# Mutating a nanobody against a histidine kinase

The target is a histidine kinase from Hyphomicrobiales.

Target sequence: MDMNTAPIFAPPDNPCELRGDHRPVDLVFLSRQTGGDRALEEEVLRLFAKQAAMLGDDLRTLTDNEQRKRQAHTLKGAARAIGAFGLADHALQIETEPDNPAPVTALLREVGTVRDYIASLLR

Starting nanobody, numbered sequentially along the chain: QVQLVESGGGLVQAGGSLRLSCAASGIIFSNYAMAWYRQDPGKQRALVARIFSSGSTKYDDSVKGRFTISRDNAKNTVHLQMNSLKPEDTAVYYCNALDLLLFKNYWGQGTQVTVSS

In silico complex, binder last:
Amino acid sequence: MDMNTAPIFAPPDNPCELRGDHRPVDLVFLSRQTGGDRALEEEVLRLFAKQAAMLGDDLRTLTDNEQRKRQAHTLKGAARAIGAFGLADHALQIETEPDNPAPVTALLREVGTVRDYIASLLR
Amino acid sequence: QVQLVESGGGLVQAGGSLRLSCAASGIIFSNYAMAWYRQDPGKQRALVARIFSSGSTKYDDSVKGRFTISRDNAKNTVHLQMNSLKPEDTAVYYCNALDLLLFKNYWGQGTQVTVSS
């Protein structure tokens, strides 16, 4: 039987880990950062979405390790500031190992996820 | 280094007007939200008005219709036009710049506004 063509249900006790922080941006955290100022939240999110795309492109294309480390550091700090903690964790991995190209794909996917989420909030 | 310098404060009679100005240097003005805060003795600074690079504004309810915040990105200045002043508007007014990417605040040294009866 070709196991690759059939759905396989998970092993017993598949702990479907409910992660309360699965949202790409923790809006409660962001609200505390802005003191509940909704207009400020929107401007911060709009600027972040633009900057995250630019920094992600830098991390995909730059080959100099010091430049990659600096851009990863910047993205990490900005992501933490708005509550995009999952994205910040991906950026930290690149900051720590700037010569390792493997984490970049996962980071770019999370940038896209965060940007899509922000777009849905701002429409 | 970021510097914010306020001017235009002073003494004015109730019902009068003042125009506060804030000259900003050392920042790329379009990446910042600019604001005026006020501080009463023994209290924390409170937002009076904020203006974003988009031109959107926010005002404290007590000043709506009387105060107008504006910014000139080419000159790196922010203004607060204060009309129909009341004695309750007496305070030290501070210019504030907030870096929207890093959430860092910068403050001017403040300018005194005193509204007499």

All structures and binding outcomes here are computed predictions, not measurements.

## CDR1, CDR2 and the target's D37 and E43

Is N31G/R50I/S54H, the first trial, likely to harm binding? Yes, it is predicted to be very harmful. In the starting nanobody, our baseline, R50 forms a salt bridge with the target's D37, S54 hydrogen-bonds to its E43, and N31 grazes its L47. The variant cannot be placed reliably on the target. Isoleucine cannot pair with a carboxylate, so losing the salt bridge is a plausible cause, though the three mutations are not separated.

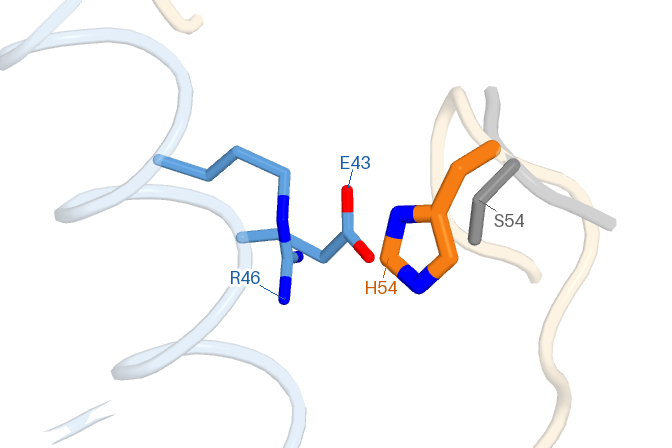
S54H on the earlier design's pose near target E43 and R46, with the old side chain gray, the new one orange and target residues blue. Throughout, dashed lines are the polar contacts of just the one model drawn; a bond that most other predictions lack is treated as absent in the text.

Does S54L/L100N improve complementarity with the target? No, predicted binding worsens greatly, and no dependable pose emerges. Leucine lacks the hydroxyl that S54 offers the target's E43, while asparagine puts a polar amide where L100, in CDR3, rests against the target's V44. Either mismatch could be responsible.

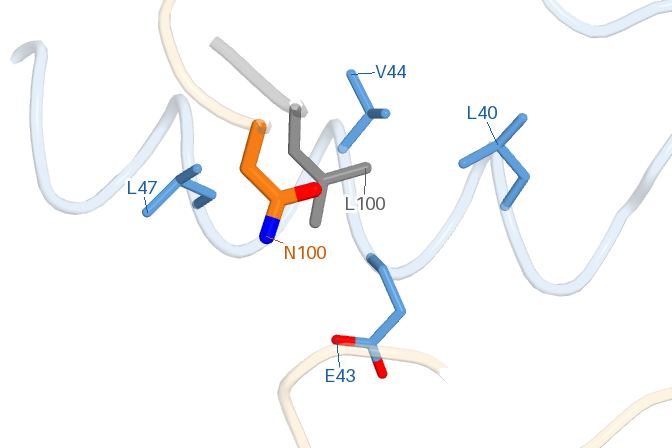
L100N on the earlier design's pose, with target L40, E43, V44 and L47.

## CDR3 and the surface around the target's V44

Is N31K/F103A likely to make the binder stickier? No, it is likely far less sticky. The binder's N31 is marginal to the interface, but its F103 lies against the target's Q33, T34, V44 and A81. A methyl group cannot cover what that ring covers, which may contribute here, although the variant's position is too uncertain to show new contacts.

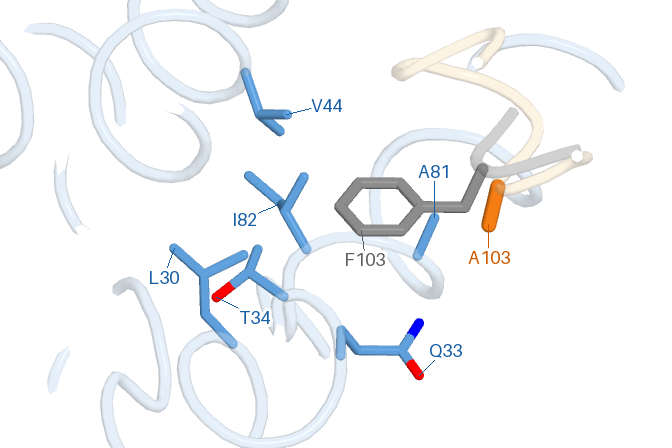
F103A on the earlier design's pose, with target Q33, T34, V44 and A81 among the surrounding residues.

What happens to binding when the binder carries L100Y/F103N? It probably deteriorates sharply, and the model finds no convincing arrangement. Both original side chains meet the target's V44. One becomes bulkier and gains a hydroxyl, the other becomes small and polar, so the pair may fit this nonpolar spot poorly.

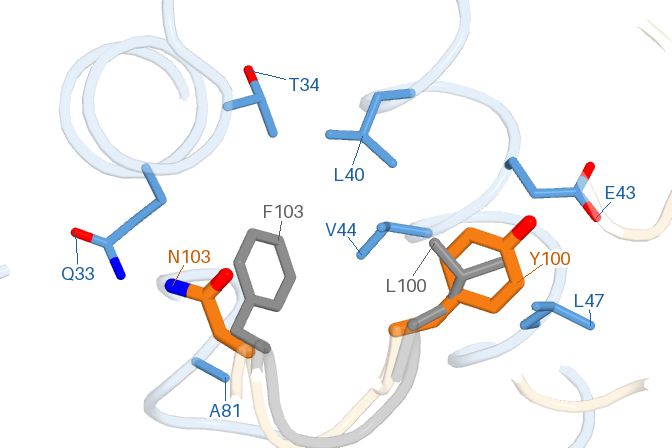
F103N and L100Y, with target residues including Q33, L40, V44 and A81.

Does binding drop with R50K/L100S/F103Q? Yes, the predicted drop is steep, with no trustworthy pose. Lysine keeps the positive charge that faces the target's D37, but with a shorter reach. Serine and glutamine make both of the binder's contacts with the target's V44 polar, which probably removes favorable burial.

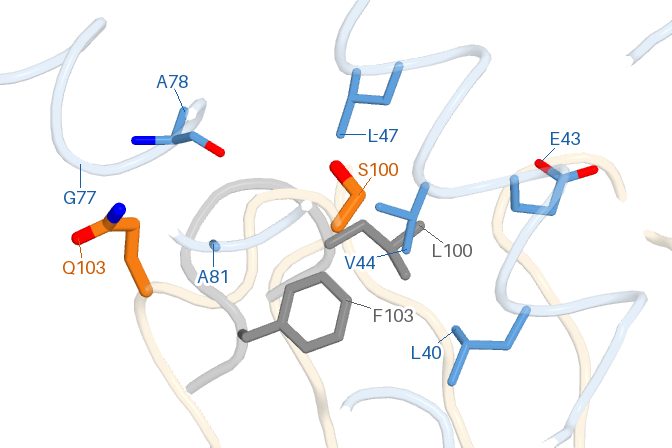
F103Q and L100S on the earlier design's pose, near target L40, V44, A78 and A81.

What verdict would you give A33S/L100Y/F103G? Strongly unfavorable, according to the prediction. The binder's A33 has no lasting contact to lose, but L100 and F103 again change together beside the target's V44. With no settled pose to inspect, the blame cannot be divided between adding tyrosine, removing the phenyl ring and introducing serine.

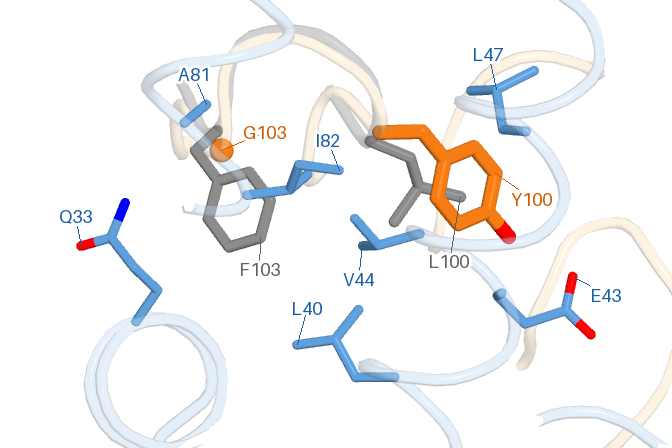
F103G and L100Y on the earlier design's pose, near target Q33, L40, V44 and A81.

Is F52S/L100V likely to be harmful? Yes, likely very harmful, and the complex is left ill defined. The binder's F52 covers the target's A39, L40 and E43, a helical surface that serine is too small to span. Valine keeps position 100 nonpolar but may fall short of the target's V44. The starting nanobody remains the baseline.

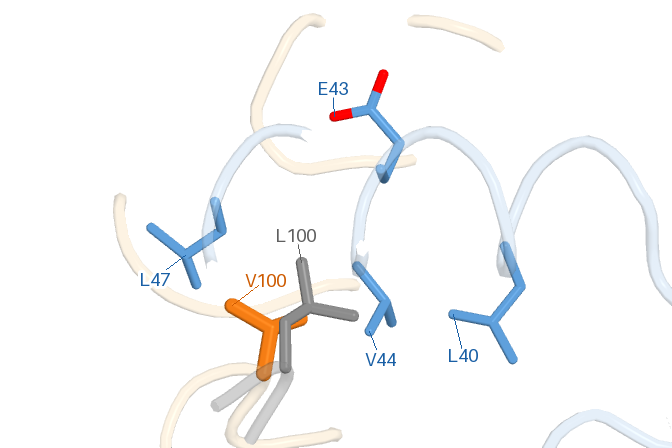
L100V on the earlier design's pose, with target L40, E43, V44 and L47.

## The target's G77–A78 and A39–E43 surfaces

Does S53N/L102F improve complementarity? Yes, predicted binding improves. The binder's L102 has no steady partner, whereas F102, in a shifted pose, lies on the target's G77 and A78. Such small residues leave a helix surface open to a flat ring. N53 loses the faint contact S53 has with the target's E43, so the ring is the likelier source of the gain. Both mutations enter the baseline.

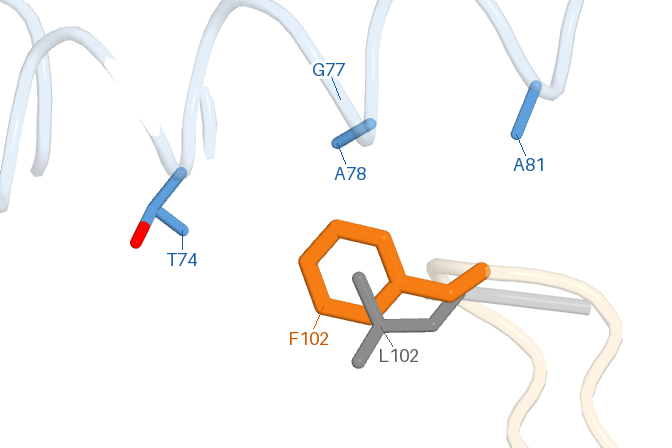
L102F beside target T74, G77, A78 and A81.

Is S30T/F52L/F103G likely to make the binder stickier? Yes, it is likely stickier. The binder's L52 keeps the ring's contacts with the target's A39, L40 and E43, and position 30 stays out of contact. G103 gives up most of the packing of F103 and only brushes the target's F9 and A81.

The pose shifts: the target's E43 gains a backbone hydrogen bond from the binder's N53 and contact with its L100, while the binder's K58 loses its salt bridge to the target's D37. Evidently position 103 can do without a large side chain in this setting, perhaps because F102 now supports the loop. All three mutations are carried forward.

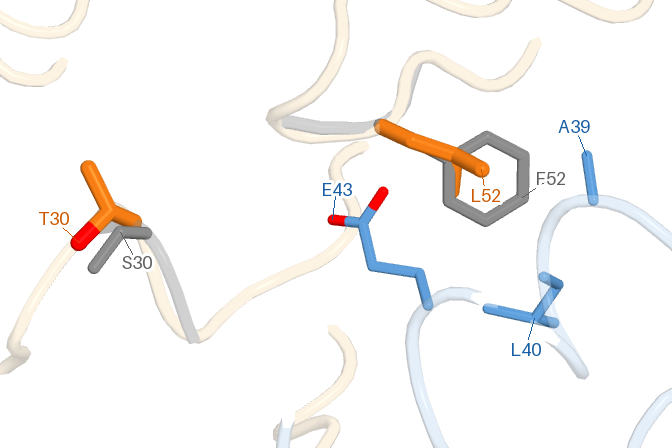
F52L and S30T, with the old binder laid onto the new pose, and target A39, L40 and E43.

What happens to binding with S54A/L100F? It probably deteriorates. The binder's S54 only skims the target's E43, and A54 makes a backbone hydrogen bond to it. In a shifted pose, F100 keeps the target's V44 but trades E43 for Q33 and T34. The binder's L98 leaves the target's L40, and its F102 gains Q51 but loses G77. Those losses may outweigh the new contacts.

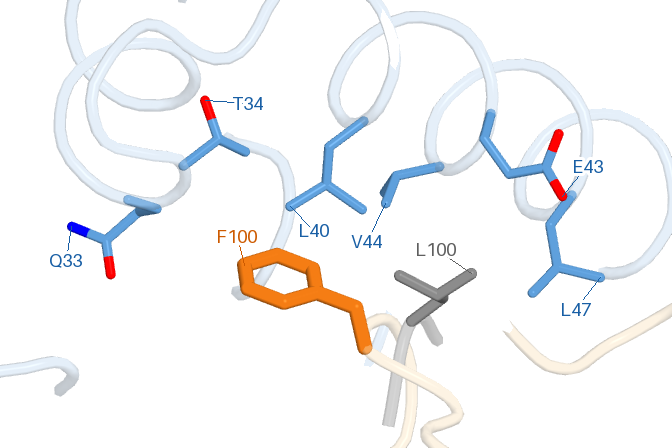
L100F among target Q33, T34, L40, E43, V44 and L47.

Does binding drop with L52Y/S54P? Yes, it is predicted to fall heavily, with no reliable placement. Tyrosine brings bulk and a hydroxyl to where the binder's L52 meets the target's A39, L40 and E43. Proline removes a backbone NH and restricts CDR2 close to E43. Either could unsettle the loop.

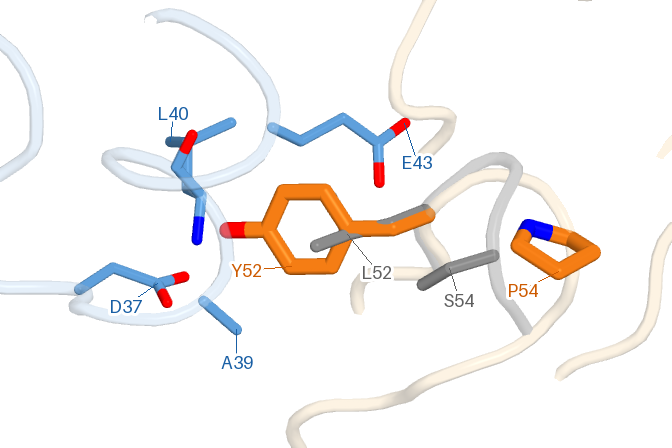
L52Y and S54P on the earlier design's pose, with target D37, A39, L40 and E43.

What verdict would you give L98V/G103S? Unfavorable, as predicted binding goes down. The binder's L98 reaches the target's L40, but the shorter V98 has no consistent contact, and S103 loses even glycine's light touch on the target's F9 and A81. As the pose moves, the binder's L100 picks up the target's L40 and L47, but L101 loses A78 and F102 loses G77. The exchange seems to weaken the hold on that second helix.

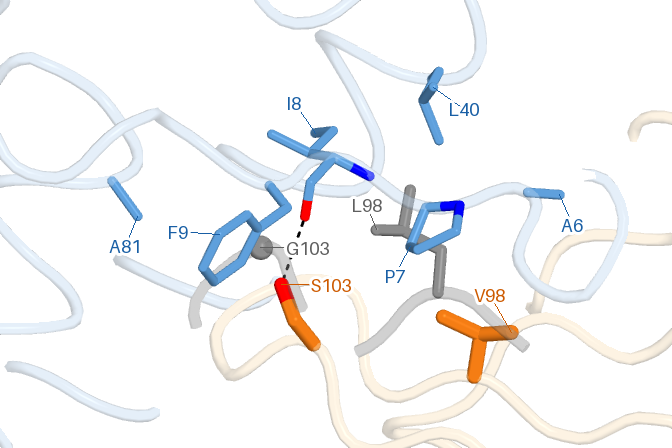
L98V and G103S, with target residues including F9, L40 and A81.

Is R50Y/G103A likely to be harmful? Yes, likely very harmful. The binder's Y50 still reaches the target's D37, but a neutral hydrogen bond replaces the salt bridge, and A103 finds no stable partner. The pose shifts, with the binder's L100 gaining the target's L40 and L47 while L98 loses L40 and F102 loses G77. This resembles the previous rearrangement, so the missing charge may explain the larger loss.

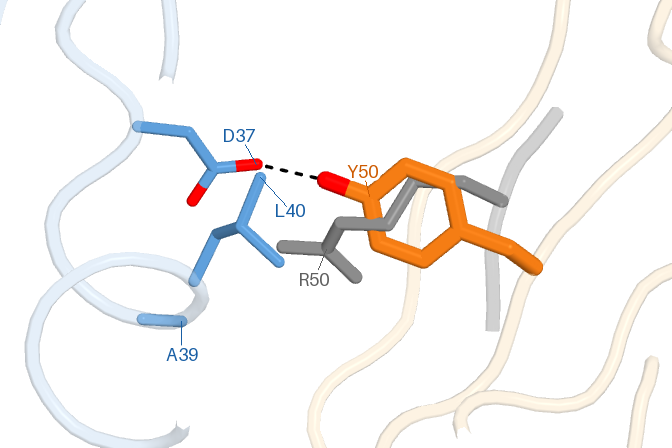
R50Y beside target D37, A39 and L40.

Does S54Y/K104Y improve complementarity? No, predicted binding worsens greatly. The binder's Y54 lies against the target's E43, which serine hardly reaches, and position 104 grazes the target's F9 both before and after. These contacts do not explain the loss.

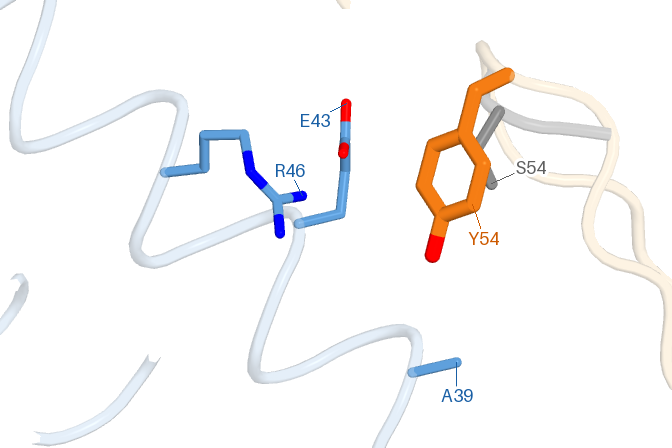
S54Y beside target A39, E43 and R46.

Is L52W/L98F/F102V likely to make the binder stickier? No, it is likely much less sticky, and no credible pose is found. The binder's L52 and L98 both touch the target's L40, so enlarging both may crowd it. Valine also removes the ring that in the baseline spans the target's T74, G77 and A78.

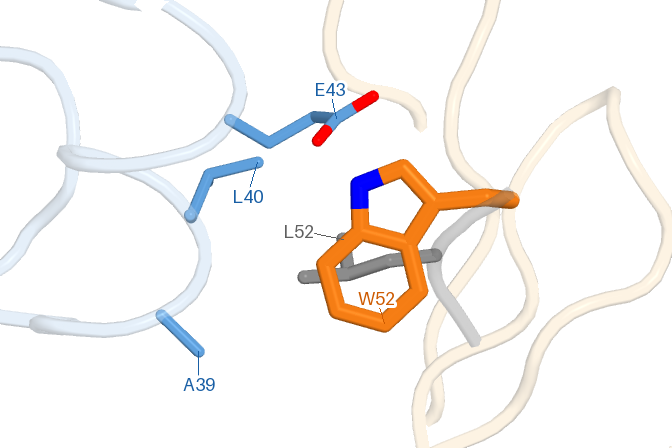
L52W beside target A39, L40 and E43.

## Around the target's Q33, L40 and A81

What happens to binding with S54N/G103L? It probably improves. The binder's N54, like serine, only brushes the target's E43. L103, however, settles against the target's Q33, V44 and A81, where glycine offers almost nothing, although the binder's L100 loses V44. Filling this largely nonpolar space is the likelier benefit, but it is not tested alone. Both mutations join the baseline.

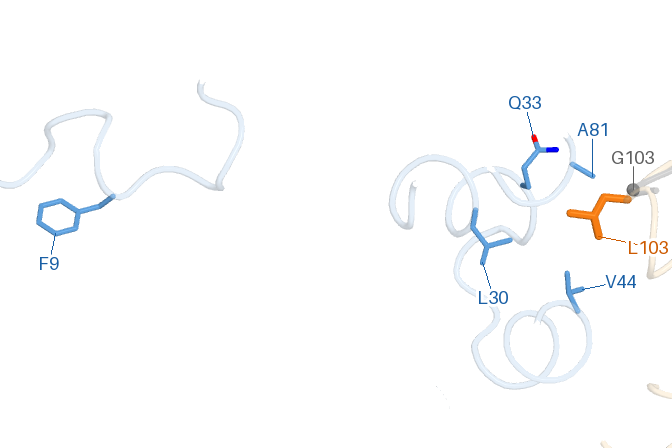
G103L among target F9, L30, Q33, V44 and A81.

Does binding drop with R50K/S56D/L103F? Yes, it is predicted to drop. The binder's K50 keeps the salt bridge to the target's D37, and D56, like serine, just grazes the target's A39. F103 adds the target's T34 to leucine's contacts, the binder's N54 gains a backbone hydrogen bond to E43, and its L100 regains V44. The contacts do not account for the decline, though an added negative charge facing an acidic region might contribute.

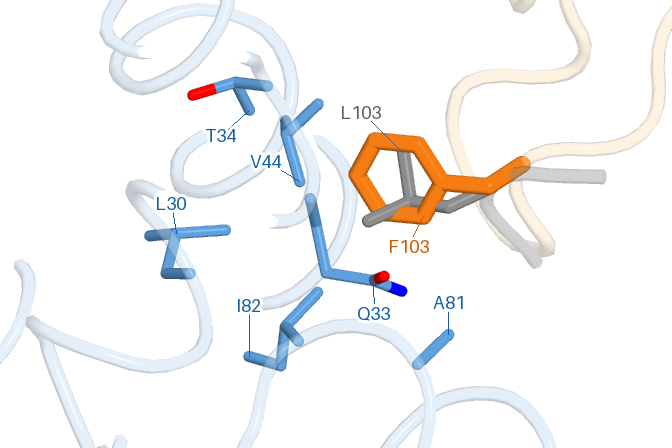
L103F among target L30, Q33, T34, V44, A81 and I82.

What verdict would you give L52A/L98F? Unfavorable, with binding expected to go down. The binder's L52 covers the target's A39 and L40, whereas A52 merely skims E43. F98 keeps contact with the target's L40, and the binder's L103 gains I82, but these apparently do not make up for the packing lost in CDR2.

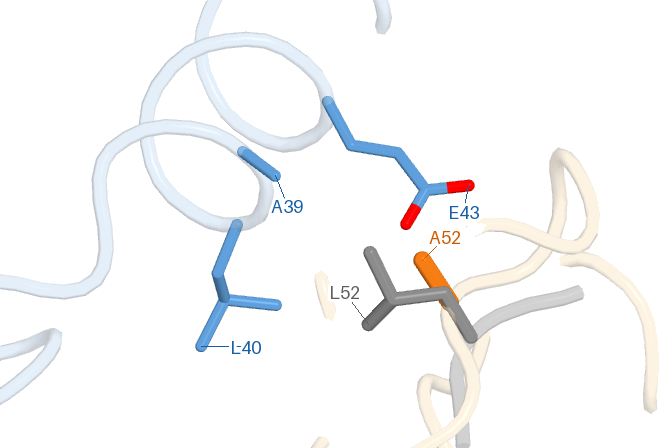
L52A beside target A39, L40 and E43.

## The interface as a whole

The best design is the baseline reached with S54N/G103L. Relative to the start it carries S30T/F52L/S53N/S54N/L102F/F103L, and it is predicted to bind far better, with a confidently modelled interface.

Final nanobody: QVQLVESGGGLVQAGGSLRLSCAASGIIFTNYAMAWYRQDPGKQRALVARILNNGSTKYDDSVKGRFTISRDNAKNTVHLQMNSLKPEDTAVYYCNALDLLFLKNYWGQGTQVTVSS

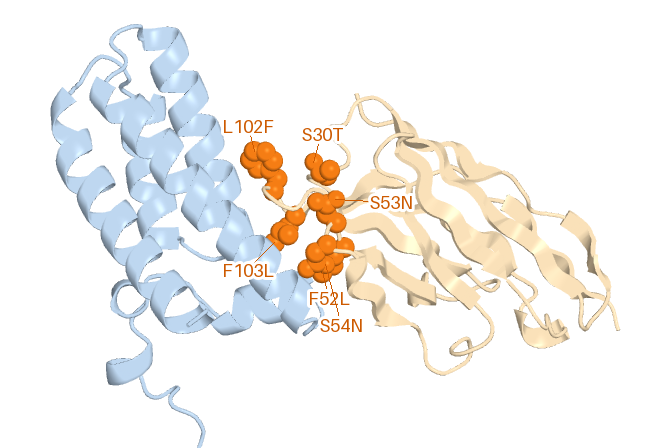
The final complex, with the target pale blue, the binder pale orange and side chains that differ from the start as orange spheres.

The predictions favor one charge pair beside a broad nonpolar contact across the target's helices. The binder's R50 supplies the charge for the target's D37. Every variant that replaces it fares worse, even with lysine, though always alongside other mutations. Leucines at binder positions 52 and 98 cover the target's L40, with L52 also reaching A39.

In the rest of CDR3, the predictions favor L101 against the target's L47, Q51 and A78, a flat ring at 102 over T74, G77 and A78, and leucine at 103 against Q33, V44 and A81. Position 103 depends on its setting, since glycine appears in both a gain and a loss. L100 is worth keeping, as no variant that replaces it improves.

Because the mutations come in groups, the cautions are inferences. The predictions argue against very small residues, tyrosine or tryptophan at binder position 52, polar residues at 100, and bulky residues or proline at 54, where serine and asparagine are accommodated. They also disfavor changes that pull F102 off the target's G77, even when new contacts appear elsewhere.